# Minibinder design against an HTH hxlR-type domain-containing protein

The binder covers a mostly helical surface of the target, an HTH hxlR-type domain-containing protein. Aromatic and aliphatic side chains lie among lysines and arginines there, with a strand and a proline-rich loop alongside.

Target sequence: MPTNTFQYCGLDVALEVLSGKWKPIILYHLFRNDAIRFTELWRSIPKVTKKVLLEQLKQLENDALIIREETPAFPPEVRYRISEKGRAMGPALEALEQWANTHATGAVEKMKGQKRLLIQAGTLPTEAH

Starting binder, 63 residues: ESLREQIKDTKFLIYADIEEYADGLAENGGDNPEIRKAIYKNFLKDYNADTAELKRLIKEYLQ

Predicted structure:
Amino acid sequence: MPTNTFQYCGLDVALEVLSGKWKPIILYHLFRNDAIRFTELWRSIPKVTKKVLLEQLKQLENDALIIREETPAFPPEVRYRISEKGRAMGPALEALEQWANTHATGAVEKMKGQKRLLIQAGTLPTEAH
Amino acid sequence: ESLREQIKDTKFLIYADIEEYADGLAENGGDNPEIRKAIYKNFLKDYNADTAELKRLIKEYLQ
Repeated sequence: MPTNTFQYCGLDVALEVLSGKWKPIILYHLFRNDAIRFTELWRSIPKVTKKVLLEQLKQLENDALIIREETPAFPPEVRYRISEKGRAMGPALEALEQWANTHATGAVEKMKGQKRLLIQAGTLPTEAH
Repeated sequence: ESLREQIKDTKFLIYADIEEYADGLAENGGDNPEIRKAIYKNFLKDYNADTAELKRLIKEYLQ
């Protein structure tokens, strides 16, 4: 965390909270699920390693955007769900998605093609149209 | 504290690998809570056996 708060504005803070390759993708999956097991989330995000996913989840938890739920029973089960603070980011993320769908169509279509290929391999949930 | 956190993360990732394996078996033969529990115990028994020798050597060294 930076030690000089006068160097940050709201936009800089929001972008830092979402910094990292995987955080927006993780949040999108958590918006679509009530609570999801770690391995289910890992399976839904292609190419992320379990170690990197755990690191990203810890950062999101430290920012209070997600809640980690762990059962006391054996074998232990760890689930993640969106917090109220994380849910409040939903409209902002939707606005960014809408902007990309309107103004960055080439990159969006490339990414949709990659997701379709992964769905044909049988592991990813479909995105809404 | 950083080392303690790394140890906790390593244990978590081991459990995640076991869970992935158990999920794979469940897809082929149905999910059974007692079989799932036995899978975890079997993998963890092998892990604990492997670390017992290290613990013995550390104890011997500290004497």

All structures here are computed, and every verdict on binding comes from a predicted score for the interface, not from a measurement.

The binder's first helix initially runs from target Lys58, past Leu54, Phe38 and Lys50, to Trp42, Arg37 and Arg43. Its second helix rests against target Phe74 and Pro75. Each variant is built on the incumbent, the best design so far, and compared with it. Edits always refer to binder residues.

## The first helix and its surroundings

The first variant combines Glu20→Tyr and Asp23→Gly, and predicted binding is far weaker. In the starting design, Glu20 lies against target Trp42 and pairs with Lys50, while Asp23 forms salt bridges with target Arg37 and Arg43. The variant cannot be placed reliably on the target. Losing acids opposite a basic surface may be responsible, as may the flexibility glycine brings to a helix.

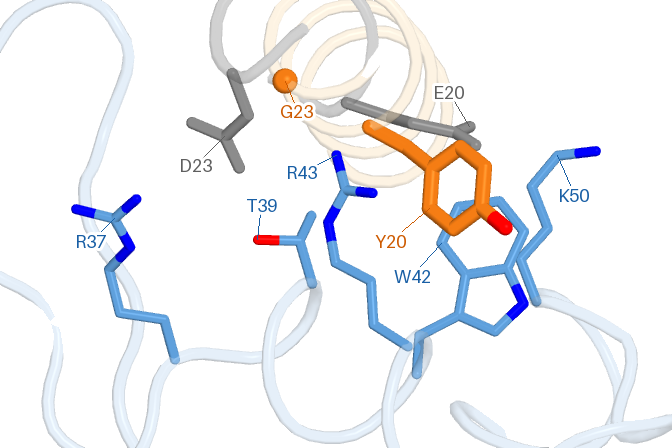
Glu20→Tyr and Asp23→Gly near target Arg37, Thr39, Trp42, Arg43 and Lys50, with old side chains in gray, new ones in orange and target residues in blue. Dashes in these pictures mark polar contacts in a single prediction; the description keeps to bonds found in a majority of the models.

Ala22→Glu with Gly24→Glu is far superior by the score, and this variant becomes the incumbent. Neither position holds a steady contact with the target before or after. Nearby, binder Glu20 switches its salt bridge from target Lys50 to Arg43, and binder Leu13 reaches target Phe38. Replacing glycine may steady the first helix, and added negative charge may suit the basic surface, but neither edit can be credited alone.

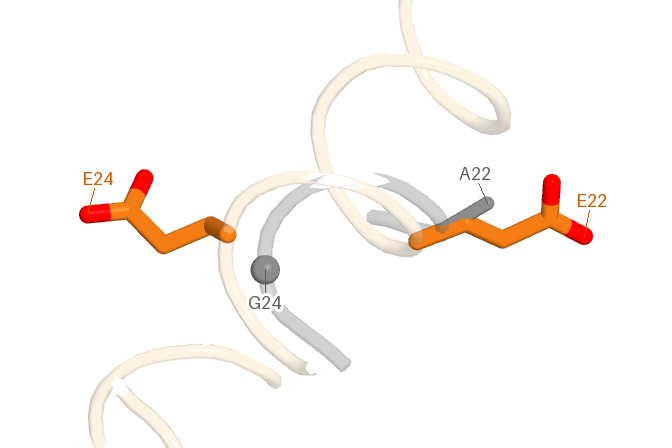
Gly24→Glu and Ala22→Glu, with no target residue close enough to draw.

Tyr15→Ala with Asn32→Asp leaves predicted binding about the same, so the incumbent stays. Tyr15, on the first helix, leans on target Pro75, a contact alanine loses. Position 32 sits in a loop and has no lasting contact in either form. The tyrosine's contact therefore appears dispensable.

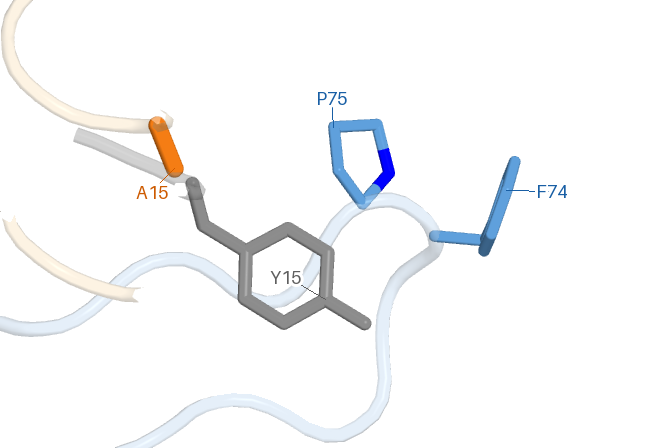
Tyr15→Ala beside target Phe74 and Pro75.

Glu27→Asp, late in the first helix, is level with the incumbent by the score and is not kept. Both acids form a salt bridge with target Arg43, whose long, flexible side chain can plausibly accommodate the shorter partner.

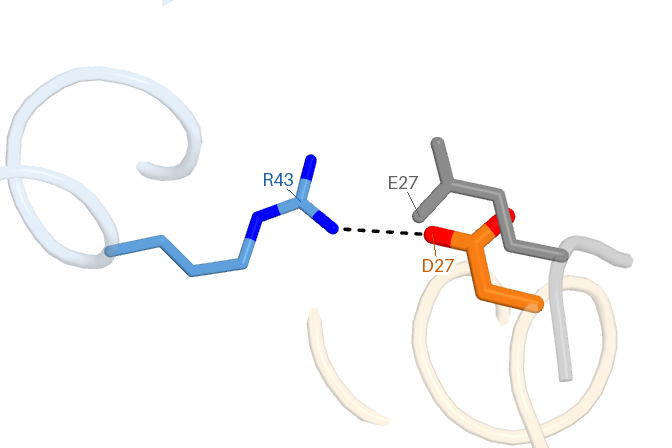
Glu27→Asp beside target Arg43.

With Glu20→Thr and Asn32→Ser, predicted binding is again essentially unchanged, and neither edit is retained. Glu20 touches target Trp42 and pairs with Arg43, whereas threonine keeps only the tryptophan contact. Binder Glu24 picks up a salt bridge with that arginine, which may offset the loss. Ser32 stays clear of the target.

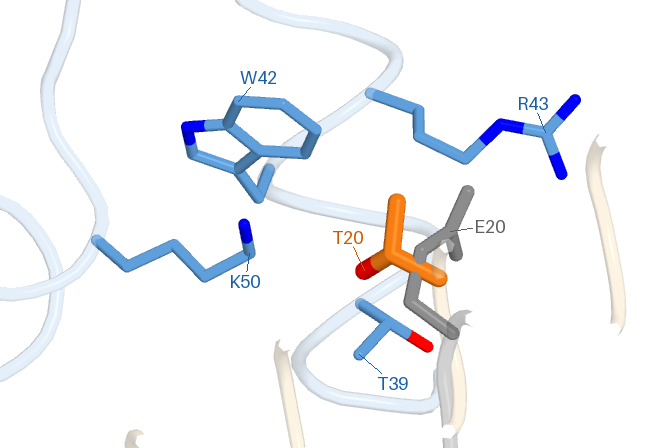
Glu20→Thr among target Thr39, Trp42, Arg43 and Lys50.

Predicted binding is weaker for Glu5→Gln with Glu19→Met, and the variant is dropped. Near the start of the first helix, Glu5 pairs with target Lys58, which neutral glutamine only grazes. Glu19 forms a salt bridge with target Arg37 and a hydrogen bond to Thr39; methionine merely rests against the threonine. These lost polar interactions are a likely cause, though the share of each edit is unknown.

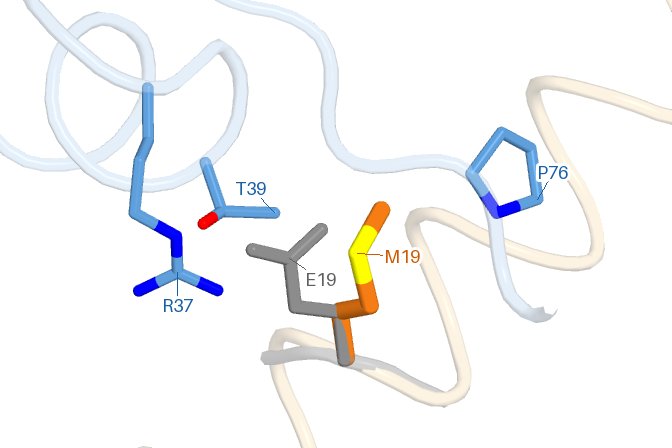
Glu19→Met near target Arg37, Thr39 and Pro76.

## The Trp42 and Phe38 patches

Glu20→Tyr on its own ties with the incumbent by the score and is not adopted. The ring lies against target Trp42 and Arg43, and tyrosine makes a hydrogen bond to target His129. Binder Glu24 again takes over the salt bridge to the arginine. This tolerance points toward Asp23→Gly as the trouble in the first variant, although the background has since changed.

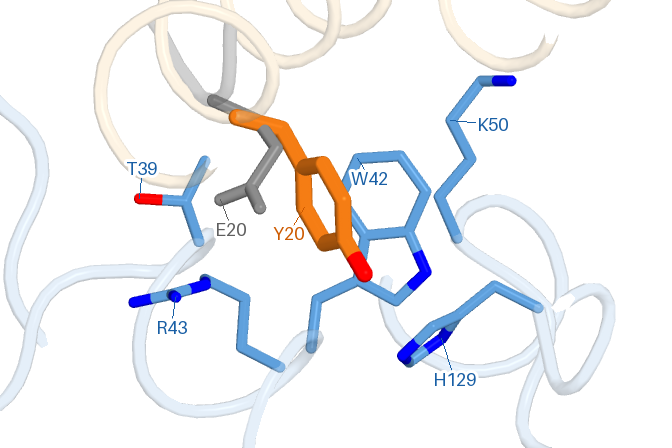
Glu20→Tyr with target Thr39, Trp42, Arg43, Lys50 and His129.

The pair Phe12→Val and Leu13→Ala makes predicted binding much weaker and is discarded. On the first helix, Phe12 nestles among target Phe38, Leu54 and Val78. Leu13 meets target Phe38 and Leu54 along with Lys50 and Lys51. With both side chains shortened, no dependable binding arrangement emerges, probably because too little nonpolar bulk remains to cover this patch.

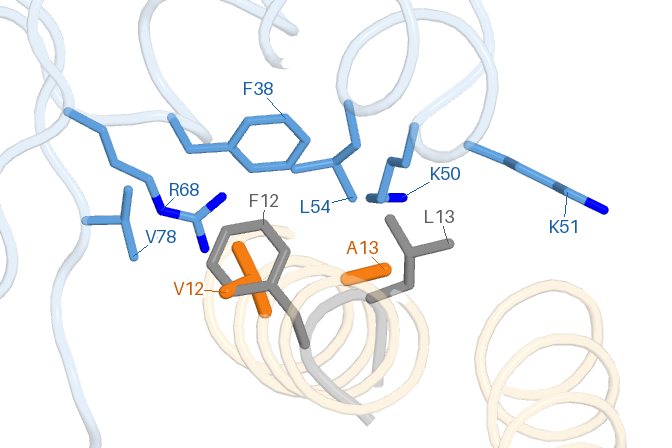
Phe12→Val and Leu13→Ala among target Phe38, Lys50, Lys51, Leu54, Arg68 and Val78.

Glu20→Val gives stronger predicted binding and joins the incumbent. Valine gives up the glutamate's salt bridge with target Arg43 and sits against target Thr39 and Trp42, while binder Glu24 pairs with the arginine. That handover also occurs with threonine and tyrosine, neither of which brings a gain. The advantage may therefore come from a compact, wholly nonpolar side chain beside the tryptophan.

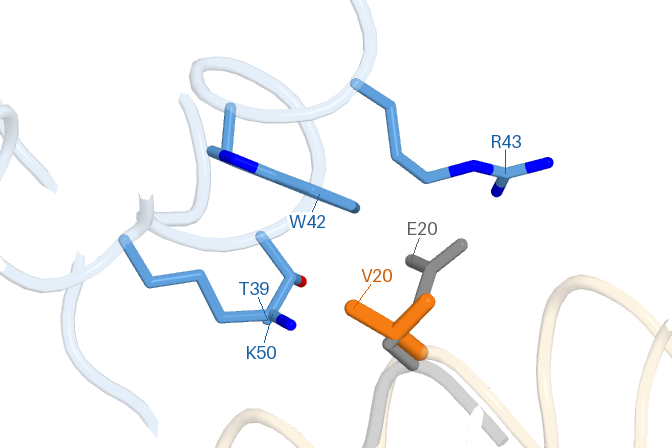
Glu20→Val among target Thr39, Trp42, Arg43 and Lys50.

## The stretch facing Leu54 and Lys50

A variant with Glu5→Phe and Leu13→Glu is far inferior by the score and is set aside. Phe5 touches target Lys58 and Asn62 but cannot form the old salt bridge. Of the leucine's partners, Glu13 retains only target Leu54. The binder shifts, pulling its Phe12 off target Phe38 and Leu54. A charge at this nonpolar patch is a plausible cause, even with lysines close by, but the edit at position 5 may contribute.

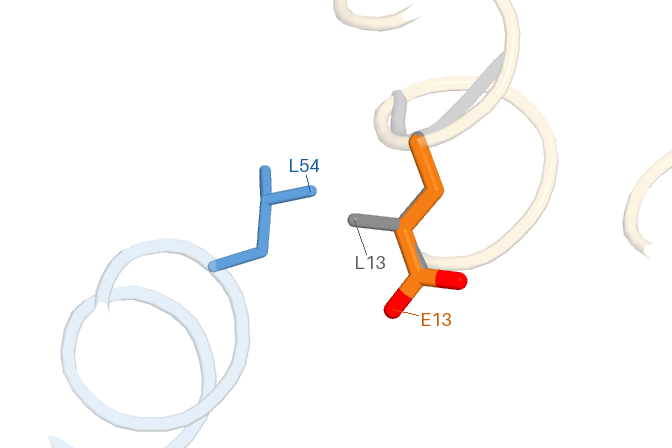
Leu13→Glu beside target Leu54, with the old binder laid onto the new pose.

Asp17→Glu, midway along the first helix, weakens predicted binding sharply and is not kept. The salt bridge with target Lys50 survives, and the longer side chain adds packing against that lysine and target Trp42. However, the binder moves on the target. The contacts alone do not explain the loss; the extra methylene may be hard to fit without displacing the helix.

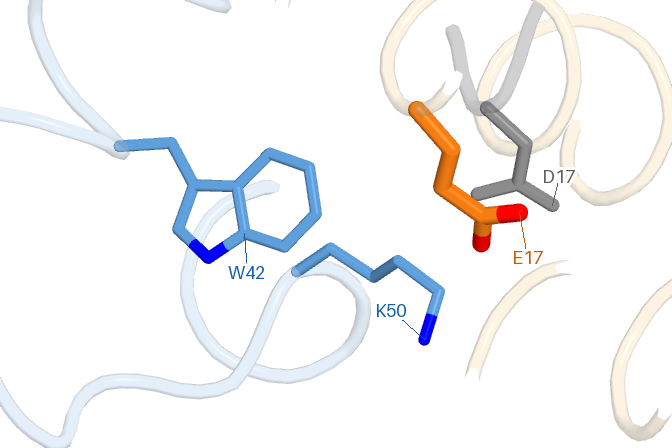
Asp17→Glu beside target Trp42 and Lys50.

For Phe12→Glu with Tyr15→Ala, predicted binding is far weaker, leaving the incumbent in place. Glu12 abandons target Phe38, Leu54 and Val78 for a salt bridge with Arg68, and Ala15 loses target Pro75. The binder settles in a different position. Because Tyr15→Ala is tolerated in an earlier variant, the loss of the phenylalanine is the likelier cause, and the new ion pair appears a poor substitute.

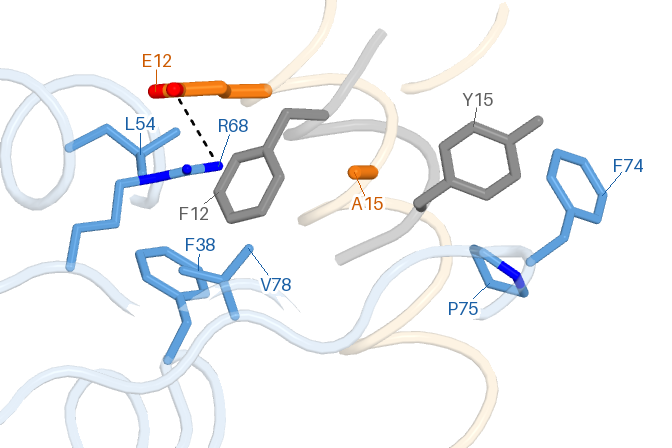
Phe12→Glu and Tyr15→Ala with target Phe38, Leu54, Arg68, Phe74, Pro75 and Val78.

Leu13→Val makes little difference to the score and is not carried forward. Valine keeps the contact with target Lys50 but lets go of Phe38, Lys51 and Leu54. A new salt bridge between binder Glu53 and target Lys51 may compensate. With Phe12 intact, a smaller nonpolar residue seems acceptable here.

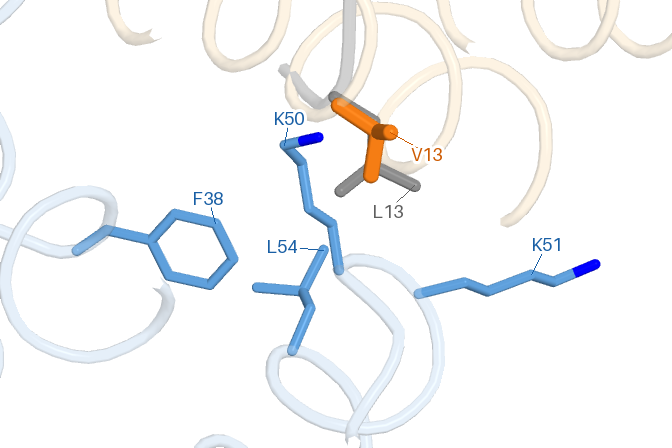
Leu13→Val among target Phe38, Lys50, Lys51 and Leu54.

Leu13→Ile together with Glu24→Tyr is superior by the score, and both edits enter the incumbent. Isoleucine holds target Lys50, Lys51 and Leu54, though not Phe38. Tyr24 lies against target Arg43 without the former salt bridge, a pairing that can suit an aromatic ring. The binder repositions, bringing its Ala16 against target Lys50. Closer packing may explain the gain, but the two edits' contributions cannot be separated.

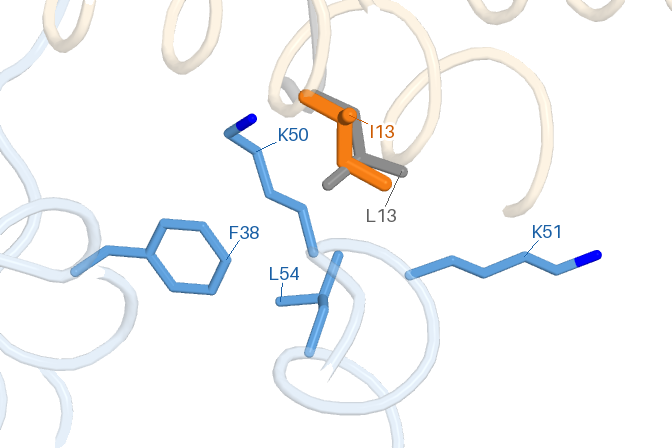
Leu13→Ile among target Phe38, Lys50, Lys51 and Leu54.

## The N-terminus and the length of the first helix

Predicted binding holds steady with Glu1→Asp, which is not adopted. Glu1, just ahead of the first helix, forms a salt bridge with target Lys58 that the shorter aspartate does not sustain. This terminal contact seems to add little, perhaps because binder Glu5 and Asp9 pair with the same lysine.

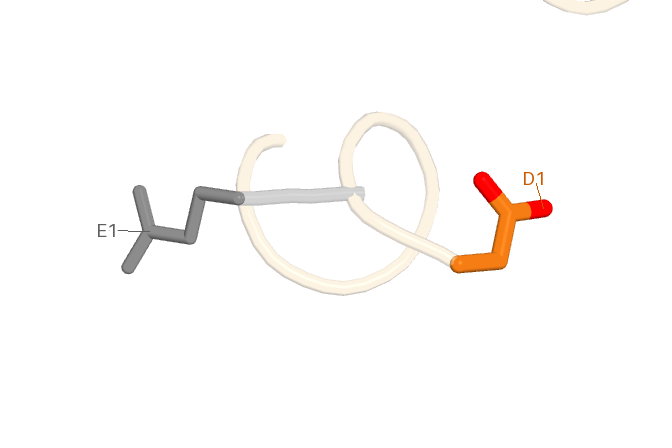
Glu1→Asp with the old binder laid onto the new pose and no target residue close enough to draw.

Arg4→Leu plus Tyr15→Val scores about the same as the incumbent, which is retained. Position 4, early in the first helix, has no steady target contact with either side chain. Valine loses the tyrosine's contacts with target Phe74 and Pro75, again suggesting that this loop contributes little through position 15.

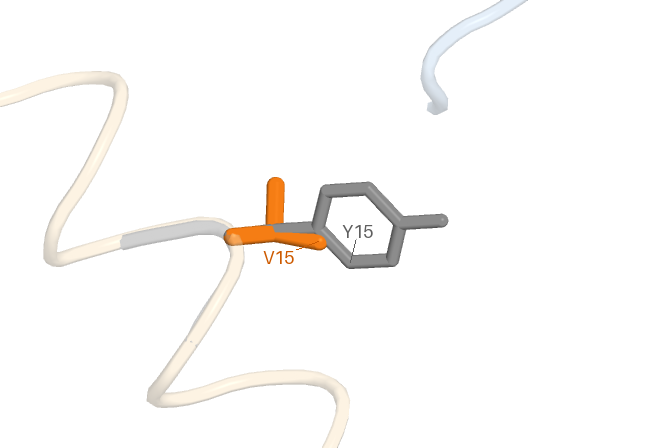
Tyr15→Val with the old binder laid onto the new pose and no target residue close enough to draw.

Ile13→Val with Tyr24→Pro is far inferior by the score and is rejected. Ile13 contacts target Lys50, Lys51 and Leu54, and Tyr24 covers target Arg43, but the variant yields no trustworthy complex. Valine at position 13 is tolerated on an earlier background, so proline is the main suspect. It lacks the backbone NH needed for helical hydrogen bonding and probably distorts the first helix.

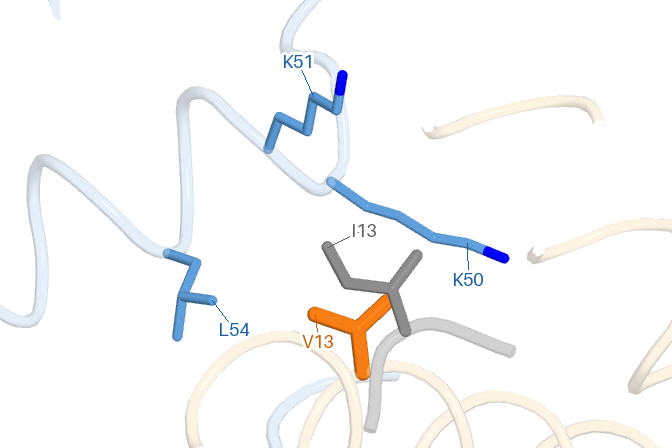
Ile13→Val beside target Lys50, Lys51 and Leu54.

## The resulting interface

The best design differs from the start by Leu13→Ile, Glu20→Val, Ala22→Glu and Gly24→Tyr, the last reached by way of glutamate. Its predicted binding is far stronger than the starting design's, and its interface is modelled with confidence.

Final binder: ESLREQIKDTKFIIYADIEVYEDYLAENGGDNPEIRKAIYKNFLKDYNADTAELKRLIKEYLQ

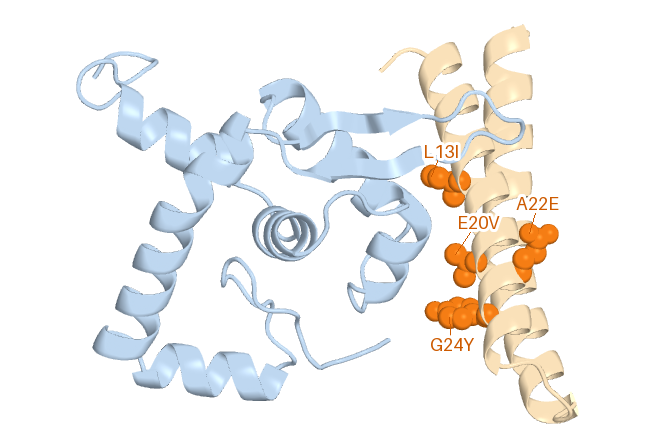
The whole final complex, with the target in pale blue, the binder in pale orange and side chains that differ from the start as orange spheres.

The predictions favor an unbroken first helix that presents nonpolar side chains flanked by acids. Binder Phe12 fills the patch at target Phe38, Leu54 and Val78, supported by an aliphatic residue at position 13. Compact Val20 suits target Thr39 and Trp42, and Tyr24 rests on target Arg43, though its separate benefit is untested.

Around this packing, the favored design pairs binder Glu5 and Asp9 with target Lys58, Glu19 and Asp23 with target Arg37, and Asp17 and the second helix's Asp46 with target Lys50. Length appears to matter at position 17, where aspartate is strongly preferred to glutamate, while either acid at position 27 serves for target Arg43. Binder positions 1, 4, 15 and 32 look permissive for the substitutions tried.

The predictions argue against shrinking positions 12 and 13 together, placing a charge at either, or removing the acids at positions 5 and 19 together. They also discourage glycine or proline around positions 23 and 24. These cautions rest on paired edits, so the role of each residue remains an inference.